Fitting a nanobody to a DUF6538 domain

How can a binder satisfy a surface where positive charges sit right beside greasy side chains? The greasy parts favor close cover by nonpolar groups, while the charges need water or a polar partner. That is the problem posed by this site on a DUF6538 domain-containing protein from Sphingomonadaceae, and the binder is a nanobody. Every structure and binding effect here is inferred by computation, and none is measured.

Target sequence: MLKMRLMTHVRRSSDGGFEVRIVVPPDLQSTVGKANLTKRLGRLSMLEANRRAAPVICHFQRVLEQARAGCDDVGPPAQTALPMSRGQT

Starting nanobody: QVKLEESGGGLVQAGRSLRLSCAASEHTGILDYMGWFRQAPGKERESVAVIDAILGDTSYADSVKGRFTISRDNAKKTLYLQMNSLKPEDTAVYYCAARSVLSNSFDSWGQGTQVTVSS

Predicted complex (target, then binder):
Amino acid sequence: MLKMRLMTHVRRSSDGGFEVRIVVPPDLQSTVGKANLTKRLGRLSMLEANRRAAPVICHFQRVLEQARAGCDDVGPPAQTALPMSRGQT
Amino acid sequence: QVKLEESGGGLVQAGRSLRLSCAASEHTGILDYMGWFRQAPGKERESVAVIDAILGDTSYADSVKGRFTISRDNAKKTLYLQMNSLKPEDTAVYYCAARSVLSNSFDSWGQGTQVTVSS
Repeated sequence: MLKMRLMTHVRRSSDGGFEVRIVVPPDLQSTVGKANLTKRLGRLSMLEANRRAAPVICHFQRVLEQARAGCDDVGPPAQTALPMSRGQT
Repeated sequence: QVKLEESGGGLVQAGRSLRLSCAASEHTGILDYMGWFRQAPGKERESVAVIDAILGDTSYADSVKGRFTISRDNAKKTLYLQMNSLKPEDTAVYYCAARSVLSNSFDSWGQGTQVTVSS
């Protein structure tokens, strides 16, 4: 049986499924309000997890690119903390 | 900031159908979830249907499974809720909501549209 490998940024989650996880660069963490961007992919085969991960990784990289452009546009940023709270839905 | 506007509500007889629409602002590229919520008089707001804006996966409240369908038209940036086999218990104000990747909760909400289902 051929060994399959997870794509970069894809990992097993504690619930037995897979997730995408990207570490937010330290210089963007105050702007983003999070240390990591994560999204669960579900309980899938490794092949399907890798396939579903691609659009998520692309989306997260665009979010980080937008956050970086915002920091460059406004000069030294004032500290703005996003509220960190439990999700209601 | 995402702006959301619902339409399609109204008065309808039990057993009939309605389709709700939610127009989103053109800046929706950071959303990870969109959904429909409802609040009946004297009750807490509840989740009805949610769609993953990236992966397309859907989830539904047990009370609406098999009757309601959430969908999204990416080209028109519009969220839909098809409501079939409506019951008087579905009477509520229905809200469109969105969650960005940067948030831990739904923090963008429409003004709501009334759905009233008569016997």

Numbering runs sequentially along each chain and follows no antibody scheme. In the starting model, the nanobody's CDR1 loop places Ile30 against target Val63, and the Gly29 backbone hydrogen-bonds to target His59. In CDR2, Asp52 and Asp57 form salt bridges with target Lys39 and Arg52, respectively, while Ile54 and Leu55 cover the surface around target Val56. In CDR3, Val101 rests on target Phe60 and makes a backbone hydrogen bond to target Lys34. Each step alters the best design so far and is compared with it.

1. Q: Is the Arg99Gln variant, changed in CDR3, predicted to retain less affinity than the starting design? A: No, it retains about the same, and the start stays in place. Neither side chain holds a lasting contact with the target. The nanobody repositions, gaining a salt bridge from Asp32 to target Lys39 and more Ile30 packing but losing the Gly29 hydrogen bond. These changes may offset each other.

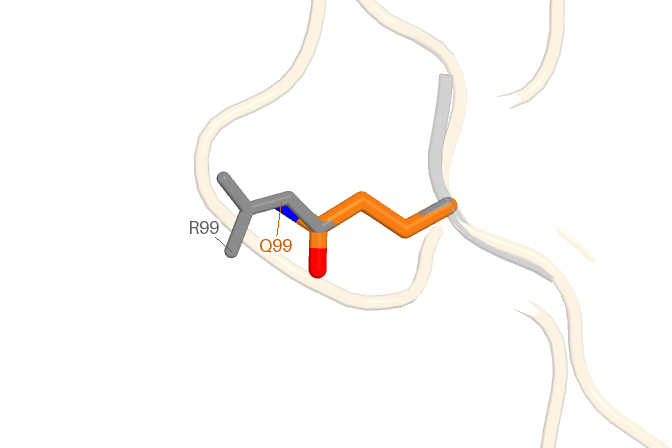
Arg99Gln, with the old binder overlaid on the new pose and no target residue near enough to draw; close-ups show old side chains in gray, new ones in orange and target residues in blue. Only one of the repeated predictions is pictured each time, with dashes for its possible hydrogen bonds; the text goes by what most predictions agree on, which may be fewer bonds.

2. Q: Does Arg99Glu+Leu102Ile, both in CDR3, improve predicted recognition of the target? A: No, recognition worsens, and the pair is dropped. Position 99 still has no partner, and Ile102 only grazes target Val32, Lys34 and Val63, as leucine did. The nanobody moves and its Asp32 pairs with target Lys39. These contacts do not explain the loss, and neither substitution can be blamed alone.

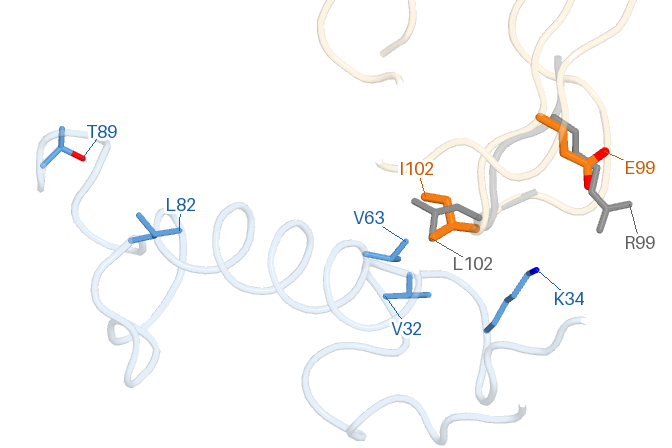
Arg99Glu+Leu102Ile, with target residues including Val32, Lys34 and Val63.

3. Q: Would Ser105Ile, in CDR3, be expected to compromise the hold on the target? A: Unlikely; the hold probably stays about the same. Serine has no regular partner, and in a shifted pose isoleucine just brushes target Gln88. The added greasy bulk apparently finds little to cover, so serine stays.

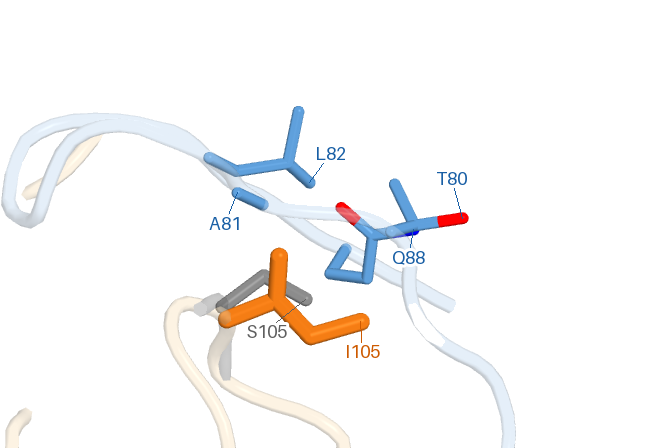
Ser105Ile, with the old binder overlaid on the new pose, near target Thr80, Ala81, Leu82 and Gln88.

4. Q: Does Asp32His+Arg99Lys, in CDR1 and CDR3, leave predicted binding intact? A: No, it impairs binding and is set aside. Lys99, like arginine, stays clear of the target. His32 lies against target Lys39, which aspartate only skimmed, but it offers the lysine no negative charge. That may be the cost, although the paired change prevents a firm assignment.

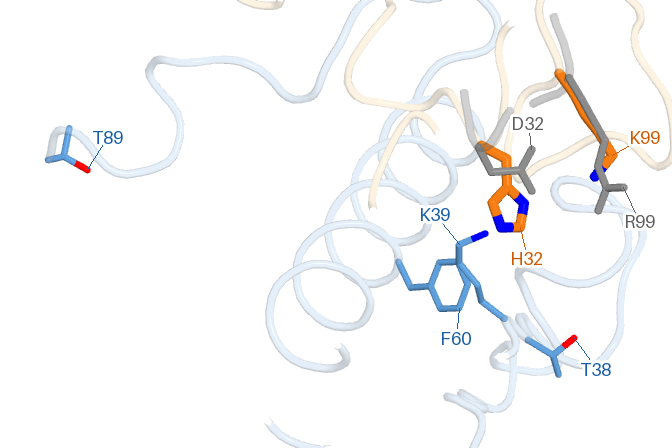
Asp32His+Arg99Lys, with target Thr38, Lys39, Phe60 and Thr89.

5. Q: What is the expected affinity change for Asn104Gln, in CDR3? A: None to speak of, so it is not kept. Asparagine lightly touches target Lys34; the longer amide loses that touch as the nanobody resettles. The contact seems to be worth little.

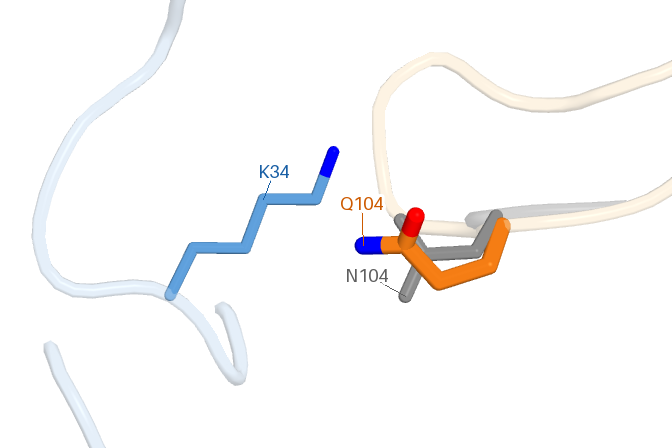
Asn104Gln, with the old binder overlaid on the new pose, beside target Lys34.

6. Q: What is the predicted effect of Phe106Tyr, in CDR3? A: Neutral. Neither ring engages the target, so the added hydroxyl presumably has nothing there to bond with. Phenylalanine remains.

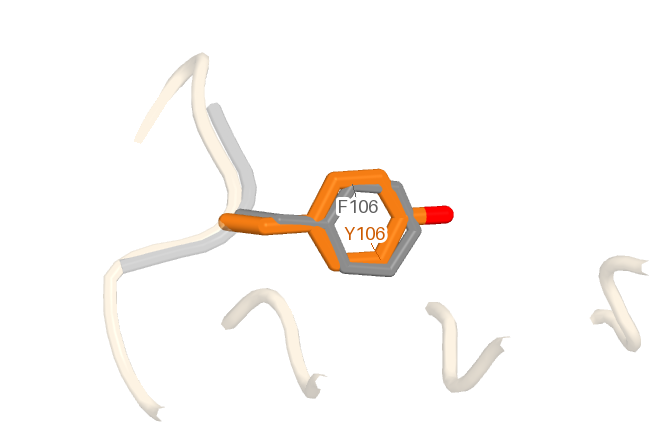
Phe106Tyr, with the old binder overlaid on the new pose and no target residue within drawing range.

7. Q: Does the Leu31Val variant, changed in CDR1, retain less predicted affinity than the best design so far? A: No, it retains roughly as much, and leucine stays. Both side chains merely skim target His59, suggesting that little rests on this position. The nanobody shifts, parting Ile54 from target Lys39 and bringing Arg99 near the like-charged target Lys34, with no evident net cost.

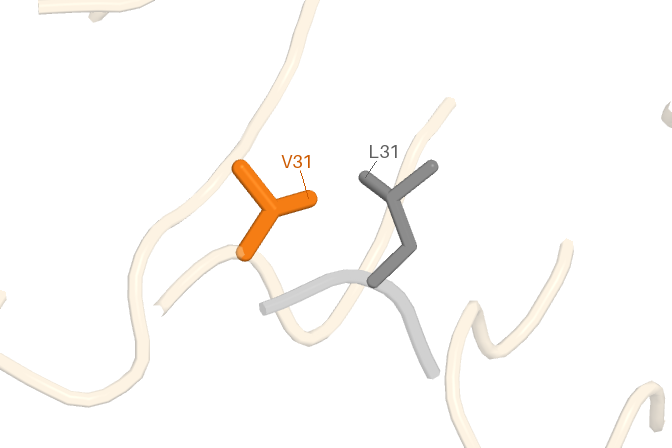
Leu31Val, with no target residue close enough to appear.

8. Q: Does Gly29Gln+Leu31Tyr, both in CDR1, confer improved recognition in the model? A: No; recognition is essentially unaffected, and the pair is not kept. Gln29 lacks the backbone hydrogen bond that glycine made to target His59, and Tyr31 touches that histidine as faintly as leucine did. In the altered pose, the nanobody's Asp32 bridges to target Lys39, perhaps in compensation.

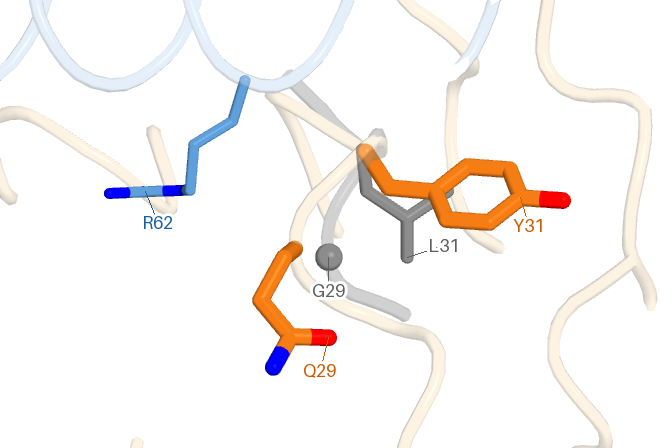
Gly29Gln+Leu31Tyr, with target Arg62.

9. Q: Would Leu102Trp+Asn104Gln, both in CDR3, likely compromise the modelled hold? A: Yes, it likely would, and both are dropped. Tryptophan spreads over target Thr31, Val32, Val63 and Ala67, while Gln104 again has no partner. The nanobody's Ile30 gains packing, but Val101 leaves target Phe60 and the Gly29 hydrogen bond disappears. The large ring may win its contacts at the expense of existing ones.

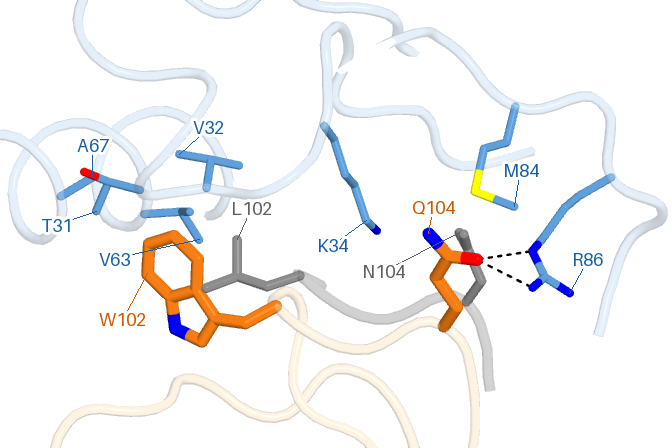
Leu102Trp+Asn104Gln, with target residues including Thr31, Val32, Lys34, Val63 and Ala67.

10. Q: Does Leu102Trp alone leave predicted binding intact? A: No, it impairs binding, and leucine stays. The ring leans on target Val63, which leucine only grazed, and the nanobody changes position. Since Asn104Gln alone is neutral, tryptophan probably accounts for the previous loss too. It may be too bulky for this spot.

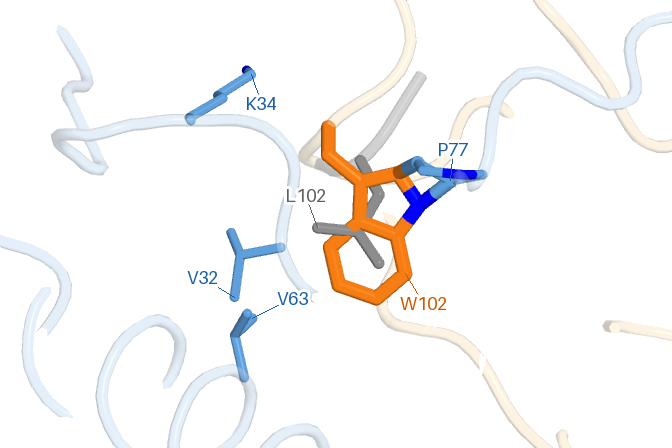
Leu102Trp, with the old binder overlaid on the new pose, near target Val32, Lys34, Val63 and Pro77.

11. Q: What affinity change is expected for Arg99Phe? A: Hardly any, so the starting design still stands. The ring finds no partner on the target. Elsewhere, the nanobody's Ile30 reaches target Gln66 and Asp32 hydrogen-bonds to target His59, while Gly29, Ile54 and Val101 each give up some contact. With glutamine also neutral, position 99 does not seem to need its positive charge.

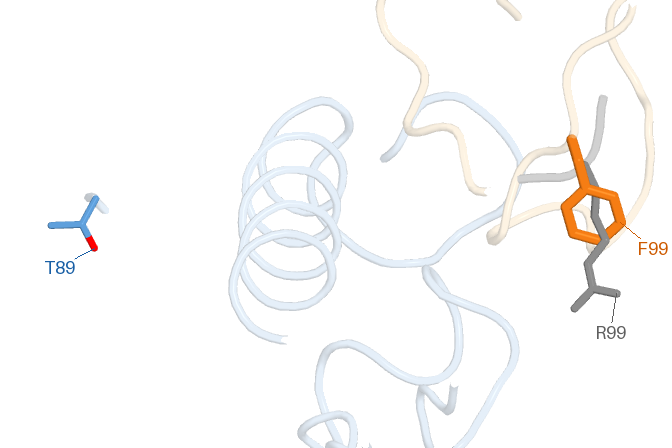
Arg99Phe, with target Thr89.

12. Q: What is the predicted effect of Gly29Gln alone? A: Positive, and this becomes the best design so far. Glutamine makes no lasting contact, and the backbone bond to target His59 is lost. However, the neighboring Thr28 gains a backbone hydrogen bond to target Gln66, and Ile30 extends onto target His59 and Arg62. Replacing flexible glycine may seat CDR1 better along the helix. Those gains are absent in step 8, so Tyr31 may interfere with them.

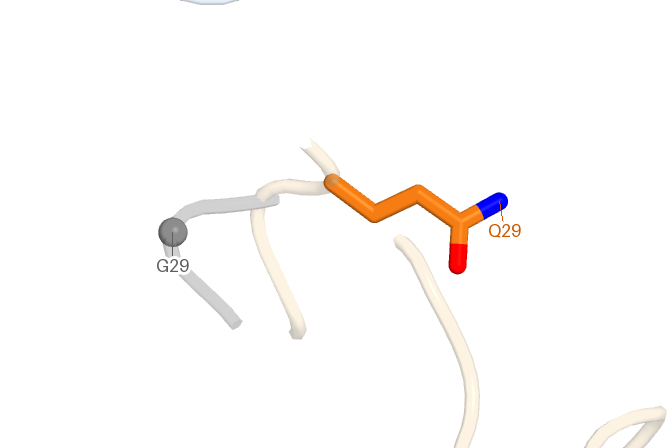
Gly29Gln, with the old binder overlaid on the new pose and no target residue near enough to show.

13. Q: Is the Leu102Asp variant predicted to retain less affinity than the best design so far? A: Yes, far less, and it is discarded. In the Gln29 design, leucine nestles against target Val32 and Val63. Aspartate abandons them and lies against target Lys34 without forming a salt bridge. The nanobody also loses the Thr28 hydrogen bond and the contact of Val101 with target Val63. A charge appears to suit this greasy patch poorly, even with a lysine nearby.

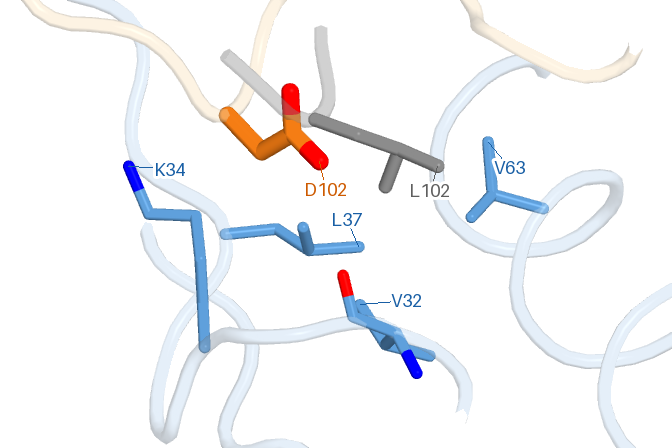
Leu102Asp, with target Val32, Lys34, Leu37 and Val63.

14. Q: Does Gly56Glu+Leu102Ile, in CDR2 and CDR3, improve predicted recognition? A: Yes, recognition improves, and both are carried forward alongside Gln29. Glu56, like glycine, has no stable target contact. Ile102 keeps target Val32 but lets go of Val63, and the nanobody's Arg99 approaches the like-charged target Lys34. The contacts do not explain the gain. An extra acid might suit this basic site at longer range, but neither substitution is tested alone, and Ile102 also appears in the losing pair of step 2.

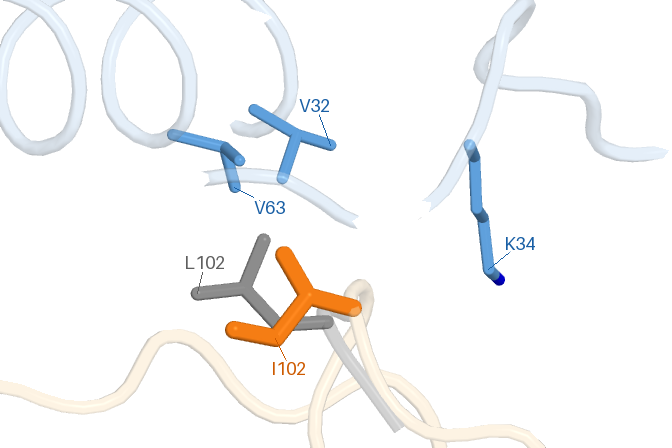
Leu102Ile, with the old binder overlaid on the new pose, near target Val32, Lys34 and Val63.

15. Q: Would Ile30Phe+Ile54Asn, in CDR1 and CDR2, be expected to compromise the hold? A: Yes, severely, and both isoleucines stay. The variant cannot be placed reliably on the target, so its contacts are unknown. Beforehand, Ile30 lies along target His59, Arg62, Val63 and Gln66, and Ile54 covers target Pro55, Val56 and His59. A ring may crowd the first patch, or a polar amide may suit the second poorly; this step cannot separate the two.

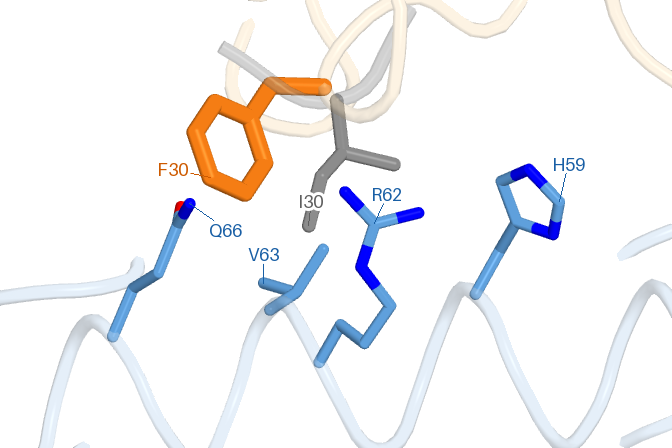
Ile30Phe, with the variant overlaid on the earlier design's pose, beside target His59, Arg62, Val63 and Gln66.

16. Q: Does Ser103Leu, in CDR3, leave modelled binding intact? A: No, it impairs binding, so serine stays. The Ser103 backbone hydrogen-bonds to target Lys34, and with leucine that bond vanishes as the nanobody moves. Ile102 reaches target Val63 and Arg99 withdraws from target Lys34, evidently without making up the loss. The small serine may help the loop present its backbone.

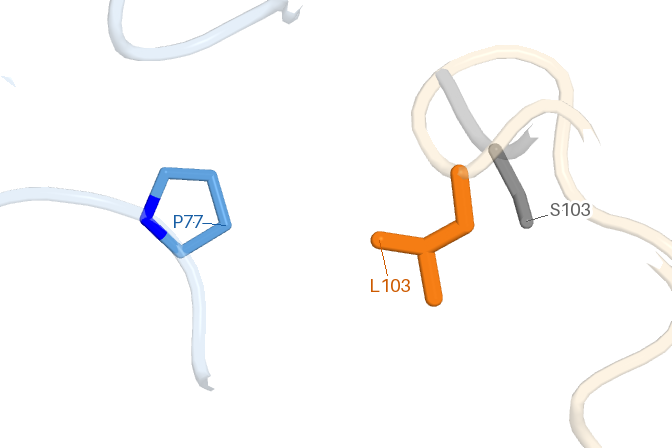
Ser103Leu, with the old binder overlaid on the new pose, near target Pro77.

17. Q: What is the expected affinity change for Ile102Phe? A: A large decrease, and isoleucine is retained. The ring keeps target Val32 and adds Val63, Gln66 and Ala67, but the nanobody is displaced: Val101 leaves target Phe60, and Ser103 loses its bond to target Lys34. As with tryptophan, aromatic bulk seems to unseat the loop, so touching more of the target brings no benefit.

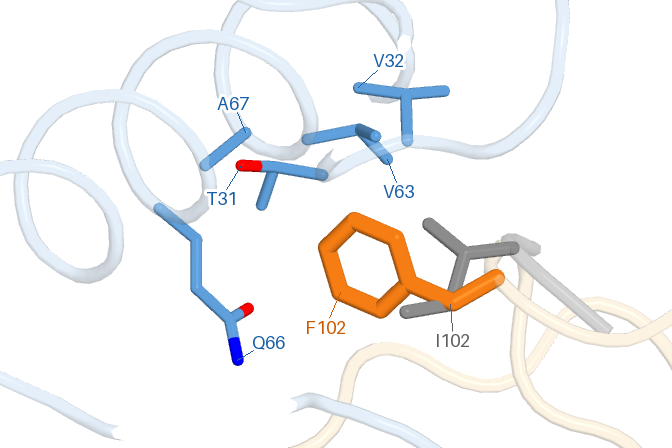
Ile102Phe, with the old binder overlaid on the new pose, near target Thr31, Val32, Val63, Gln66 and Ala67.

18. Q: What is the predicted effect of Asp32Glu, in CDR1? A: Positive, and it joins the best design so far. Aspartate only skims target Lys39, whereas glutamate, one methylene longer, forms a salt bridge with it. The nanobody's Arg99 also moves away from target Lys34. Aspartate makes this bridge in some earlier, shifted poses; the extra reach probably lets glutamate make it with the nanobody left in place.

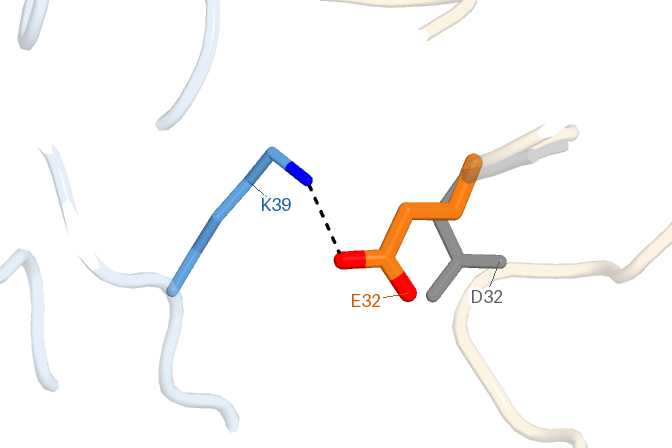
Asp32Glu, with target Lys39.

19. Q: Does the Ile54Thr variant, changed in CDR2, retain less predicted affinity than the best design so far? A: Yes, it retains less, and is not adopted. Threonine still meets target Pro55, Val56 and His59, and even hydrogen-bonds to the histidine. It loses isoleucine's contact with target Lys39, against which Glu32 now rests. The new bond apparently fails to repay the lost nonpolar cover, a reading that also fits the asparagine in step 15.

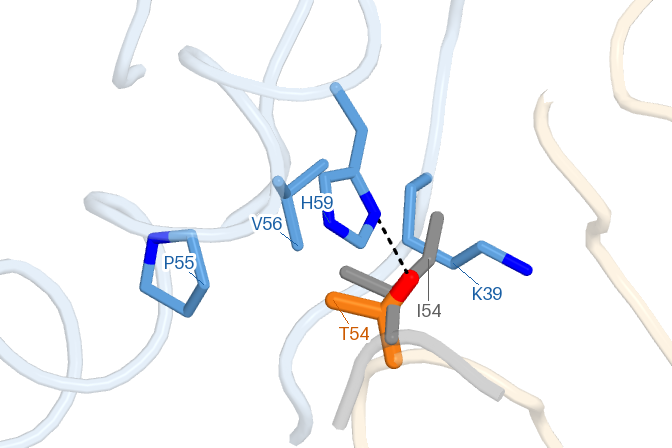
Ile54Thr, with target Lys39, Pro55, Val56 and His59.

The best design overall is that of step 18, Gly29Gln+Asp32Glu+Gly56Glu+Leu102Ile. It is predicted to bind far better than the start, and its interface is modelled with confidence.

Final nanobody: QVKLEESGGGLVQAGRSLRLSCAASEHTQILEYMGWFRQAPGKERESVAVIDAILEDTSYADSVKGRFTISRDNAKKTLYLQMNSLKPEDTAVYYCAARSVISNSFDSWGQGTQVTVSS

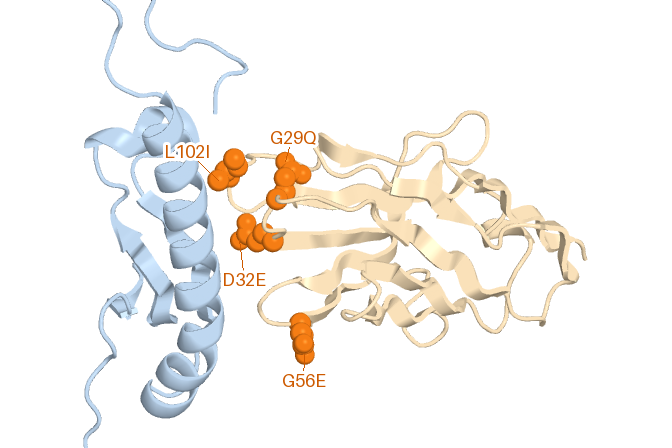
The whole final complex, with the target in pale blue, the binder in pale orange and the side chains that differ from the start as orange spheres.

So what does this target want from a binder? The predictions favor medium-sized aliphatic side chains over its greasy surface. The nanobody's Ile30 lies along the target helix from His59 to Gln66, Ile54 and Leu55 cover target Val56 and its surroundings, Val101 meets target Phe60 and Val63, and isoleucine or leucine at 102 meets target Val32.

They also favor acids that reach the target's bases: the nanobody's Glu32 and Asp52 at target Lys39, joined by a hydrogen bond from Tyr33, and Asp57 at target Arg52. Backbone hydrogen bonds from Thr28 to target Gln66 and from Val101 to target Lys34 complete the interface. Gln29 seems to help indirectly, while Glu56 is supported only in combination with Ile102. Leu55, Asp52, Asp57 and Val101 are never varied, so their roles rest on modelled contacts alone.

Single substitutions tried at nanobody positions 31, 99, 104, 105 and 106 make little predicted difference. The predictions argue against an aromatic ring or aspartate at 102, leucine in place of the small serine at 103, and a polar side chain in place of Ile54.